Engineer: The target is a bacterial protein containing a polymerase nucleotidyl transferase domain, and the binder is a 79-residue minibinder.

Target sequence: MELSENQIPEFRSDGYLPEGLYVATEAEVSFRFGGTGRRRRLVLRVRRWIELAREVEAKRMLIDGSFITAKSEPDDVDAVVWLPLDFESQVATGSEGATELEQMLLTRRPEELFAAEDETDWQEWIKFFSRTREADGRRKGLVEVAL

Starting binder: MFSEEEKKALKKILKLMEEFAEEITKELEENPEFNRDDFYEKYSELQSKVFKIVTGRKLQRIARRLYKILYMKFYFKIK

Here is the predicted structure of the unmutated complex.
Amino acid sequence: MELSENQIPEFRSDGYLPEGLYVATEAEVSFRFGGTGRRRRLVLRVRRWIELAREVEAKRMLIDGSFITAKSEPDDVDAVVWLPLDFESQVATGSEGATELEQMLLTRRPEELFAAEDETDWQEWIKFFSRTREADGRRKGLVEVAL
Amino acid sequence: MFSEEEKKALKKILKLMEEFAEEITKELEENPEFNRDDFYEKYSELQSKVFKIVTGRKLQRIARRLYKILYMKFYFKIK
């Protein structure tokens, strides 16, 4: 099935994106989600993650958290980065970006940045982050960043 | 595949992960005030301990996968 040319749909009345994985550029993410003061701080974090993901040549990256909801003052943003096969080699050879990304994945708050090692991991993260904390178990959409 | 030093480190990592899971399970059963901030504090402590042990590519991948398993296990059980 072909996807709509509009990559990020409107929020549902409950403030979540409809279930799905929507591809958007860094600029589209910043424009759609980055308009308020708190959102500006979260956008800077996302931009840093995107820079690192591009530097290491990550396969894919998605974002989640209240940042991609209609919440006026979102609390958080999370990301999953699908690491390239040679990621550890990049760290071993002293790549500055790979080293920083590794530290974020191992020693910093992983509630914010997570790794996928393969397709199975990637699909498991999508399934996991598509859940909400709502009592009825409703699901939501996620945004994939075009790297 | 693993050296003796890597096997020793892996045993320590697995023990830490198991102790963490047991501790969170106990808190969820016994402490009605246990919240997401409490969980994240303990999760961060685990990561600090594991960071001091993890060396090399194989252990890094294993640690990342174990973190995922623990996070997914508990995340939605905490208020």

What is the site like?

Analyst: It spans target helices, strands and loops, mixing hydrophobic residues such as L105, L106, W125 and F128 with acids such as E117, D121 and E124, and the basic R133. The binder meets it mainly with helices 2 and 3. All structures and binding effects here come from computational prediction, not from experiments.

Engineer: With the starting binder as the reference, what do R36P and Y40N do in helix 2?

Analyst: Predicted binding is essentially unchanged, so the reference stays. Proline removes a positive charge beside the target's R133 but gives up most of the packing there, and asparagine only grazes the target's E111, where tyrosine rests. These losses may be minor, or offset by reduced repulsion.

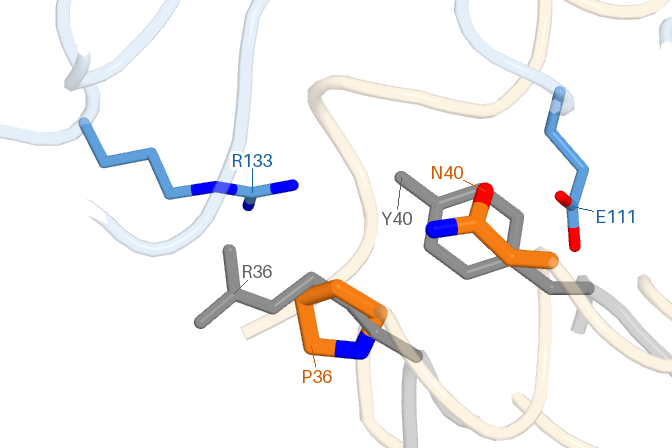
R36P and Y40N near target E111 and R133, with old side chains gray, new ones orange and target residues blue. Throughout, dashed lines are the polar contacts of just the one model drawn; a bond that most other predictions lack is treated as absent in the text.

Engineer: What about F51I in helix 2, with R64L and F76N in helix 3?

Analyst: The modelled interaction gets weaker. I51 adds contact with the target's L106, but L64 loses arginine's salt bridges to E88 and E117, and the small, polar N76 largely withdraws from F128, R131 and R133. Either loss could be responsible.

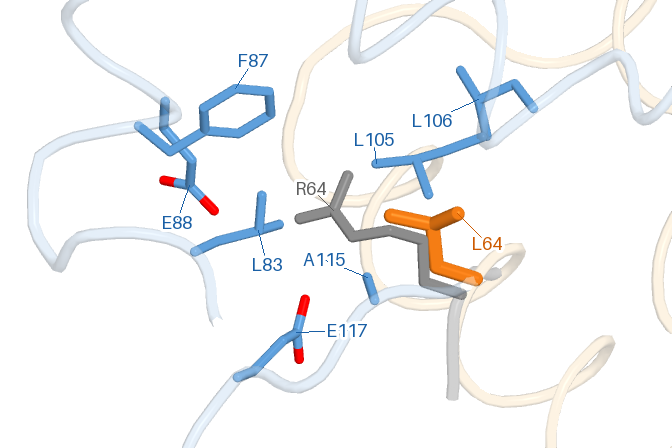
R64L among target L83, E88, L105, L106 and E117.

Engineer: And F51H with R65L?

Analyst: This candidate is expected to reduce affinity. Histidine still lies against the target's T107, whereas leucine cannot replace the salt bridges from R65 to the target's D118 and D121. Those are a plausible cost, though the binder's R61 and Y71 also lose contacts.

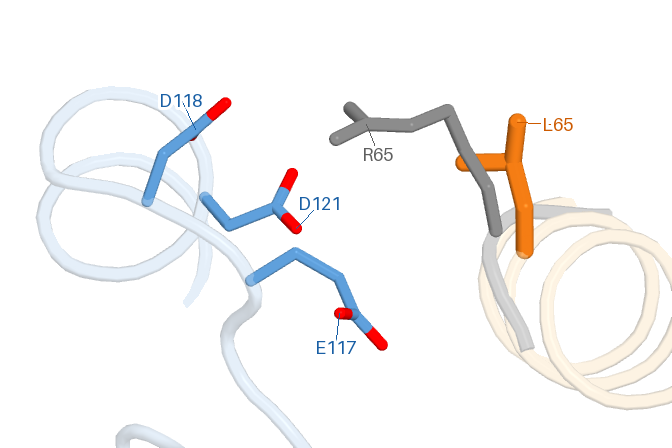
R65L beside target E117, D118 and D121.

Engineer: How do R64Y and Y75D fare, both in helix 3?

Analyst: The predicted effect is negative. Y64 meets the target's L105 and L106 but loses L83 and the salt bridges. D75 forms a salt bridge with the target's R133 in place of tyrosine's packing against it. The new charge pair apparently falls short of compensating.

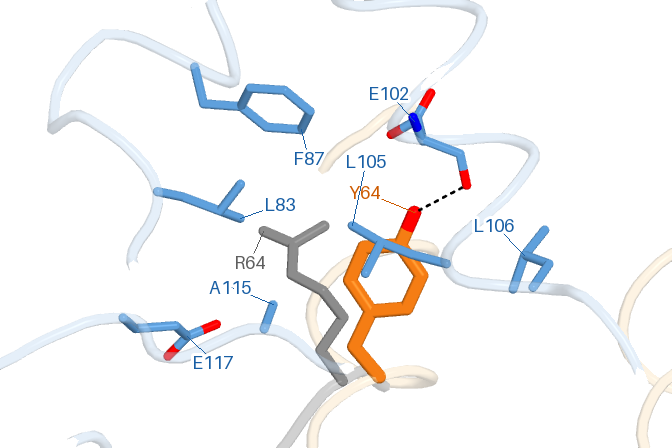
R64Y near target L83, L105, L106 and E117.

Engineer: Suppose we combine F51L and F76Y.

Analyst: Together they are predicted to impair binding. L51 shifts from the target's T107 to L106, while Y76 keeps its packing and adds hydrogen bonds to the backbone of F128 and R131. The contacts offer no clear explanation.

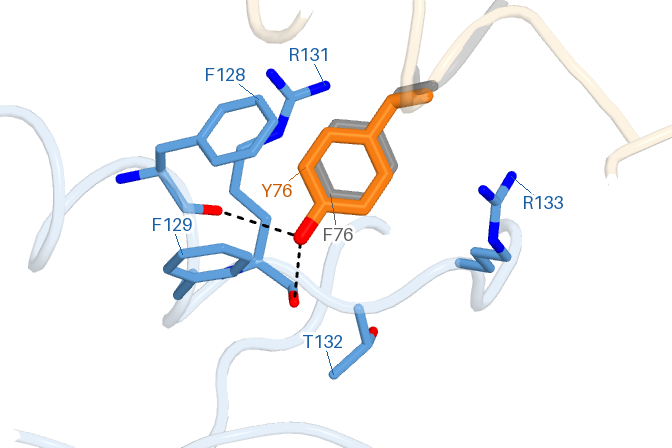
F76Y beside target F128, R131 and R133.

Engineer: What does F51Y do alone?

Analyst: It is expected to enhance affinity, and this candidate becomes the reference. Tyrosine keeps an aromatic ring against the target's T107 and also reaches L106. Broader coverage may help, but I51 touches both in a candidate that fares worse, so contact alone is no guarantee.

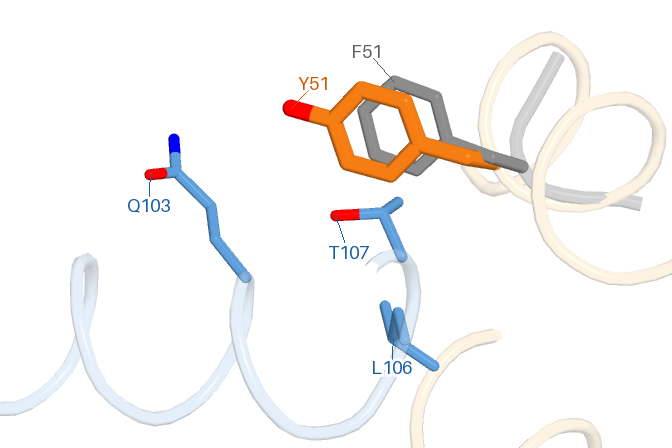
F51Y beside target Q103, L106 and T107.

Engineer: How about R36M with K68L, in helix 3?

Analyst: The predicted effect is strongly negative, and the binder has no reliable placement. In the reference, K68 pairs with the target's D121 and E124 while its aliphatic stem lies on W125. Leucine cannot form those salt bridges. Since position 36 tolerates proline earlier, K68L is the likelier cause.

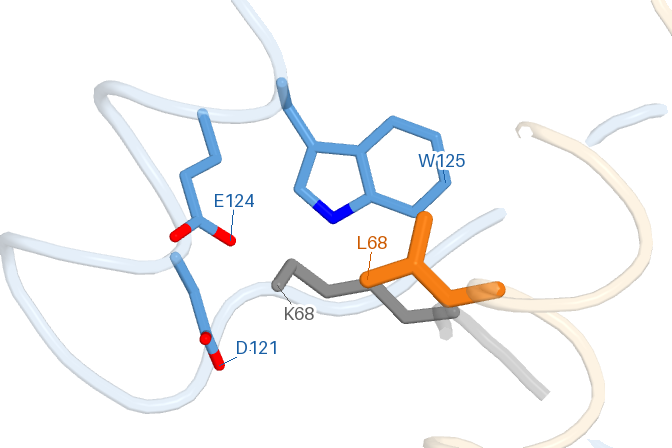
K68L with target D121, E124 and W125.

Engineer: And Y43I in helix 2, together with K68Q and F76I?

Analyst: The modelled interaction gets much weaker. Q68 still touches the target's W125 and hydrogen-bonds to the A115 backbone, but both salt bridges are gone. I43 leaves the target's P110, and I76 retains only R131. Charge and packing are lost together, so the blame cannot be divided.

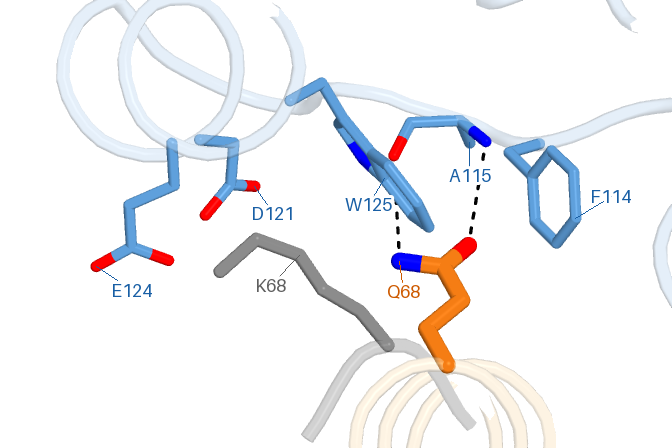
K68Q near target A115, D121, E124 and W125.

Engineer: What happens with Y40K and, in helix 3, R61S?

Analyst: The pair is predicted to improve binding, and both mutations carry forward. K40 trades packing on the target's E111 for salt bridges to D76 and E112. S61 leaves the target's E88 and replaces a salt bridge to E117 with a hydrogen bond. A short polar side chain seems sufficient there.

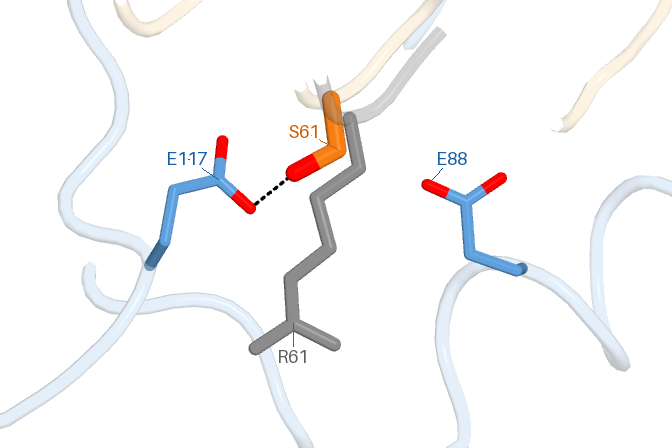
R61S beside target E88 and E117.

Engineer: What about M72I in helix 3 and I78A in the tail?

Analyst: Expected affinity hardly moves, and neither is kept. I72 loses the target's E124 but still covers W125 and F128, suiting another hydrophobic residue. Position 78 hydrogen-bonds to the target's R133 through its backbone, which alanine does equally well.

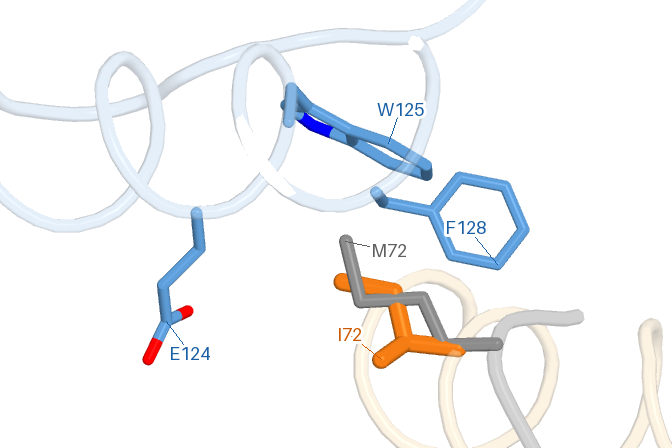
M72I against target E124, W125 and F128.

Engineer: How does R64F with Y71K turn out, both in helix 3?

Analyst: It is predicted to impair binding severely, with no dependable bound arrangement. The reference's Y71 sits among the target's F114, W125, F128 and F129, an aromatic cluster likely to disfavor a charged lysine. Phenylalanine also cannot make R64's salt bridges, so either mutation might be responsible.

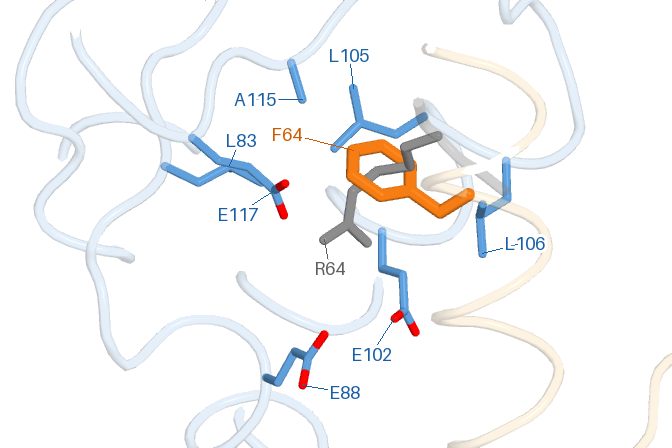
R64F with target L83, E88, L105, L106 and E117.

Engineer: And R64F with R57L, in the loop before helix 3?

Analyst: The modelled interaction gets stronger, giving a new reference. Position 57 makes no lasting target contact before or after. F64 gives up the salt bridges but adds the target's L106 and A115 to its packing on L83, L105 and E117, suggesting a good hydrophobic fit. The gain comes even as the binder's R65 loses its salt bridges, and it points to Y71K as the previous candidate's problem.

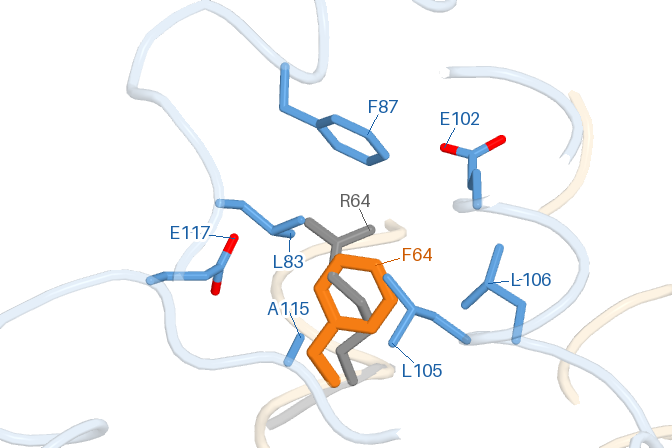
R64F among target L83, L105, L106, A115 and E117.

Engineer: What do Y43F, L46F and V54I do, all in helix 2?

Analyst: Their predicted effect is positive, and all three join the reference. Isoleucine, one carbon larger than valine, settles against the target's L106, which valine only brushes. Neither phenylalanine keeps contact with the target, although they might affect the binder's own packing. No single mutation can be credited.

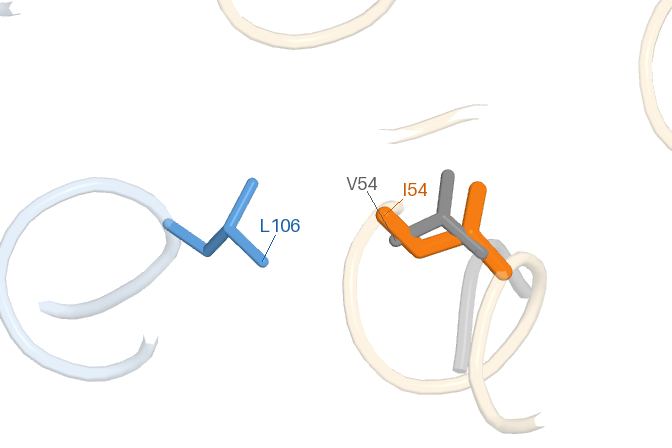
V54I beside target L106.

Engineer: How about E23K in helix 1 with F76P?

Analyst: The modelled interaction stays about the same, so the reference stands. Position 23 is away from the interface with either charge. P76 keeps the target's F128 and R131, while both it and the binder's Y75 stop packing on R133. That packing appears dispensable here.

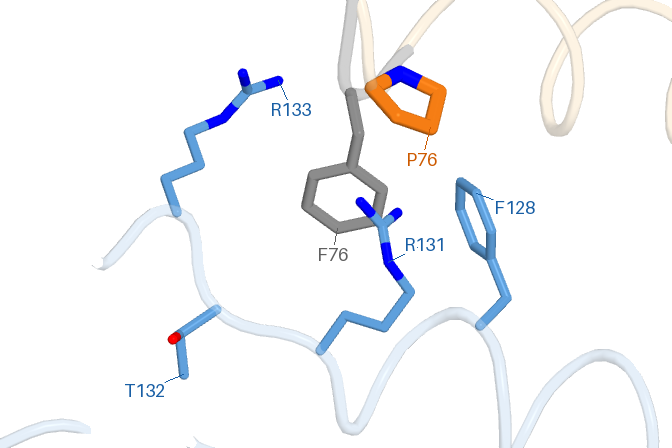
F76P near target F128, R131 and R133.

Engineer: What does Q60M do in helix 3?

Analyst: Its predicted effect is neutral, and it is not retained. Glutamine lies against the target's E102 and L106, whereas methionine leaves L106 and reaches F87, E88 and V91. Touching more residues need not mean a better fit.

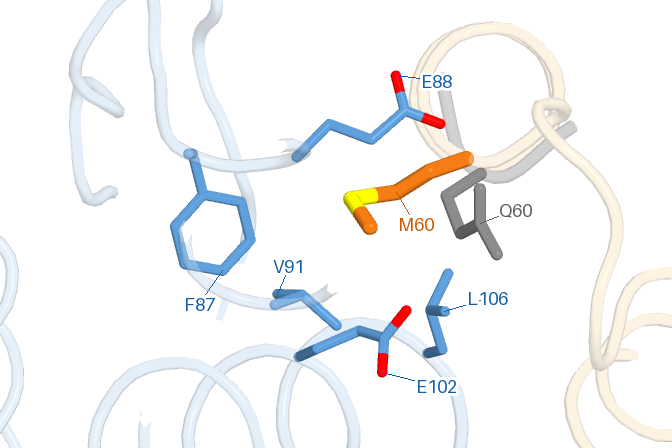
Q60M among target F87, E88, V91, E102 and L106.

Engineer: And K40S?

Analyst: Affinity is expected to stay much the same, so lysine remains. Serine loses the salt bridge to the target's D76 and only skims E111. That bridge seems to contribute little, hinting that R61S matters more in the earlier pair, although the surrounding sequence now differs.

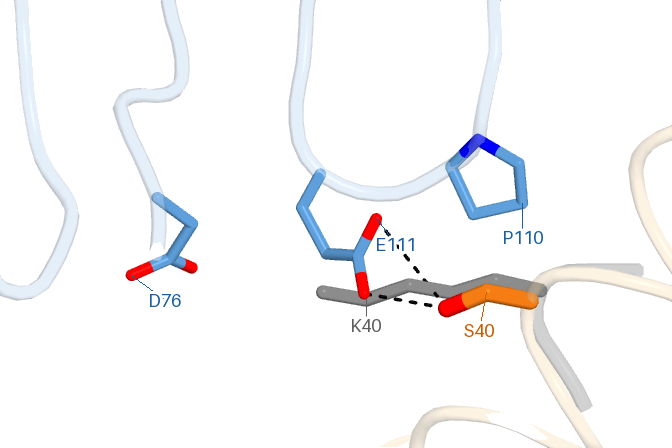
K40S near target D76, P110 and E111.

Engineer: What if Q60S accompanies F76P?

Analyst: Predicted binding again shows no real change, and the reference holds. S60 hydrogen-bonds to the target's E102 and still touches L106, while P76 retains only F128. Both positions appear to tolerate a smaller side chain.

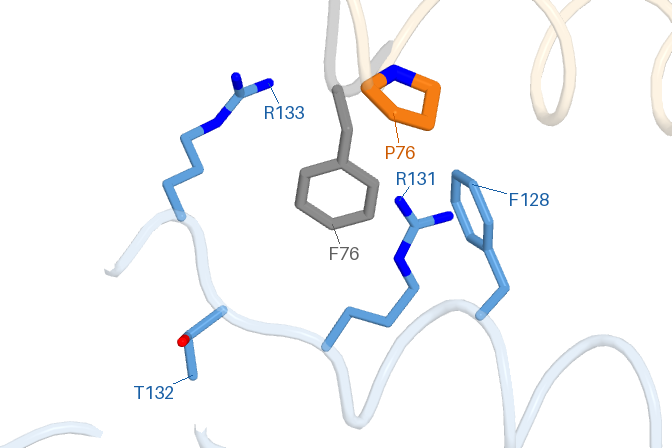
F76P beside target F128, R131 and R133.

Engineer: How do K68H and F76Y fare?

Analyst: They are expected to reduce affinity sharply. H68 touches the target's D121, E124 and W125, but, being mostly uncharged, offers a hydrogen bond to E124 in place of the salt bridges. Y76 keeps its packing and bonds to the R131 backbone. Lost charge is the likely cause, though F76Y also appears in an earlier candidate predicted to be weaker.

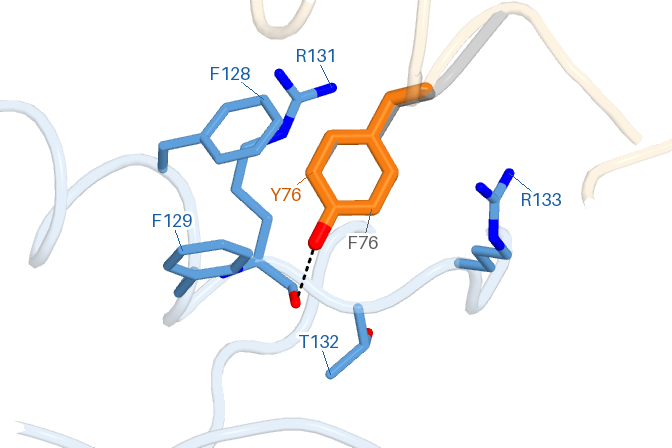
F76Y with target F128, R131 and R133.

Engineer: And Y71N with Y75E?

Analyst: The modelled interaction becomes far weaker. N71 keeps the target's F114 but loses F128. E75 still touches F128 and exchanges packing on R133 for a salt bridge. Removing both rings probably leaves the aromatic patch poorly covered, and again a charge pair with R133 does not rescue the candidate.

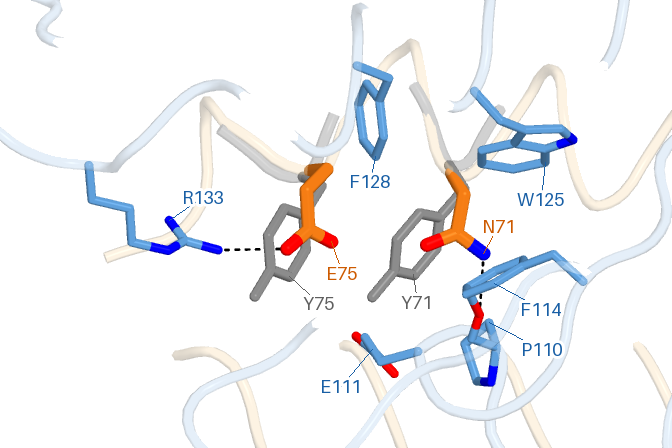
Y71N and Y75E near target F114, W125, F128 and R133.

Engineer: Which design is best overall?

Analyst: The one carrying Y40K, Y43F, L46F, F51Y, V54I, R57L, R61S and R64F. It is predicted to bind far better than the starting binder, with a confidently modelled interface.

Final binder: MFSEEEKKALKKILKLMEEFAEEITKELEENPEFNRDDFKEKFSEFQSKVYKIITGLKLQSIAFRLYKILYMKFYFKIK

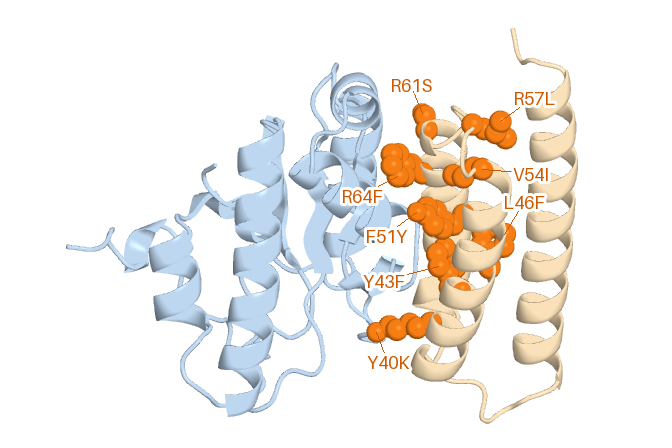
The whole final complex, with the target pale blue, the binder pale orange and side chains that differ from the start as orange spheres.

Engineer: So what does this target want from a binder?

Analyst: The predictions favor hydrophobic coverage of two patches, with a positive charge between them. Around the target's L105 and L106, they favor the binder's Y51, I54 and F64, although only F51Y shows its gain alone, and leucine and tyrosine at 64 appear only in poorer candidates. Around the target's W125 and F128, they favor aromatic rings at binder positions 71 and 75 and a hydrophobic residue at 72. The binder's K68 links the target's D121, E124 and W125, and a small polar S61 suits the target's E117.

Binder positions 36, 40, 60 and 78 look more forgiving, and 76 accepts proline. The predictions argue against removing the lysine at 68, putting a charged or small polar residue at 71, or trading Y75 for an acid, though each of those changes comes paired with others.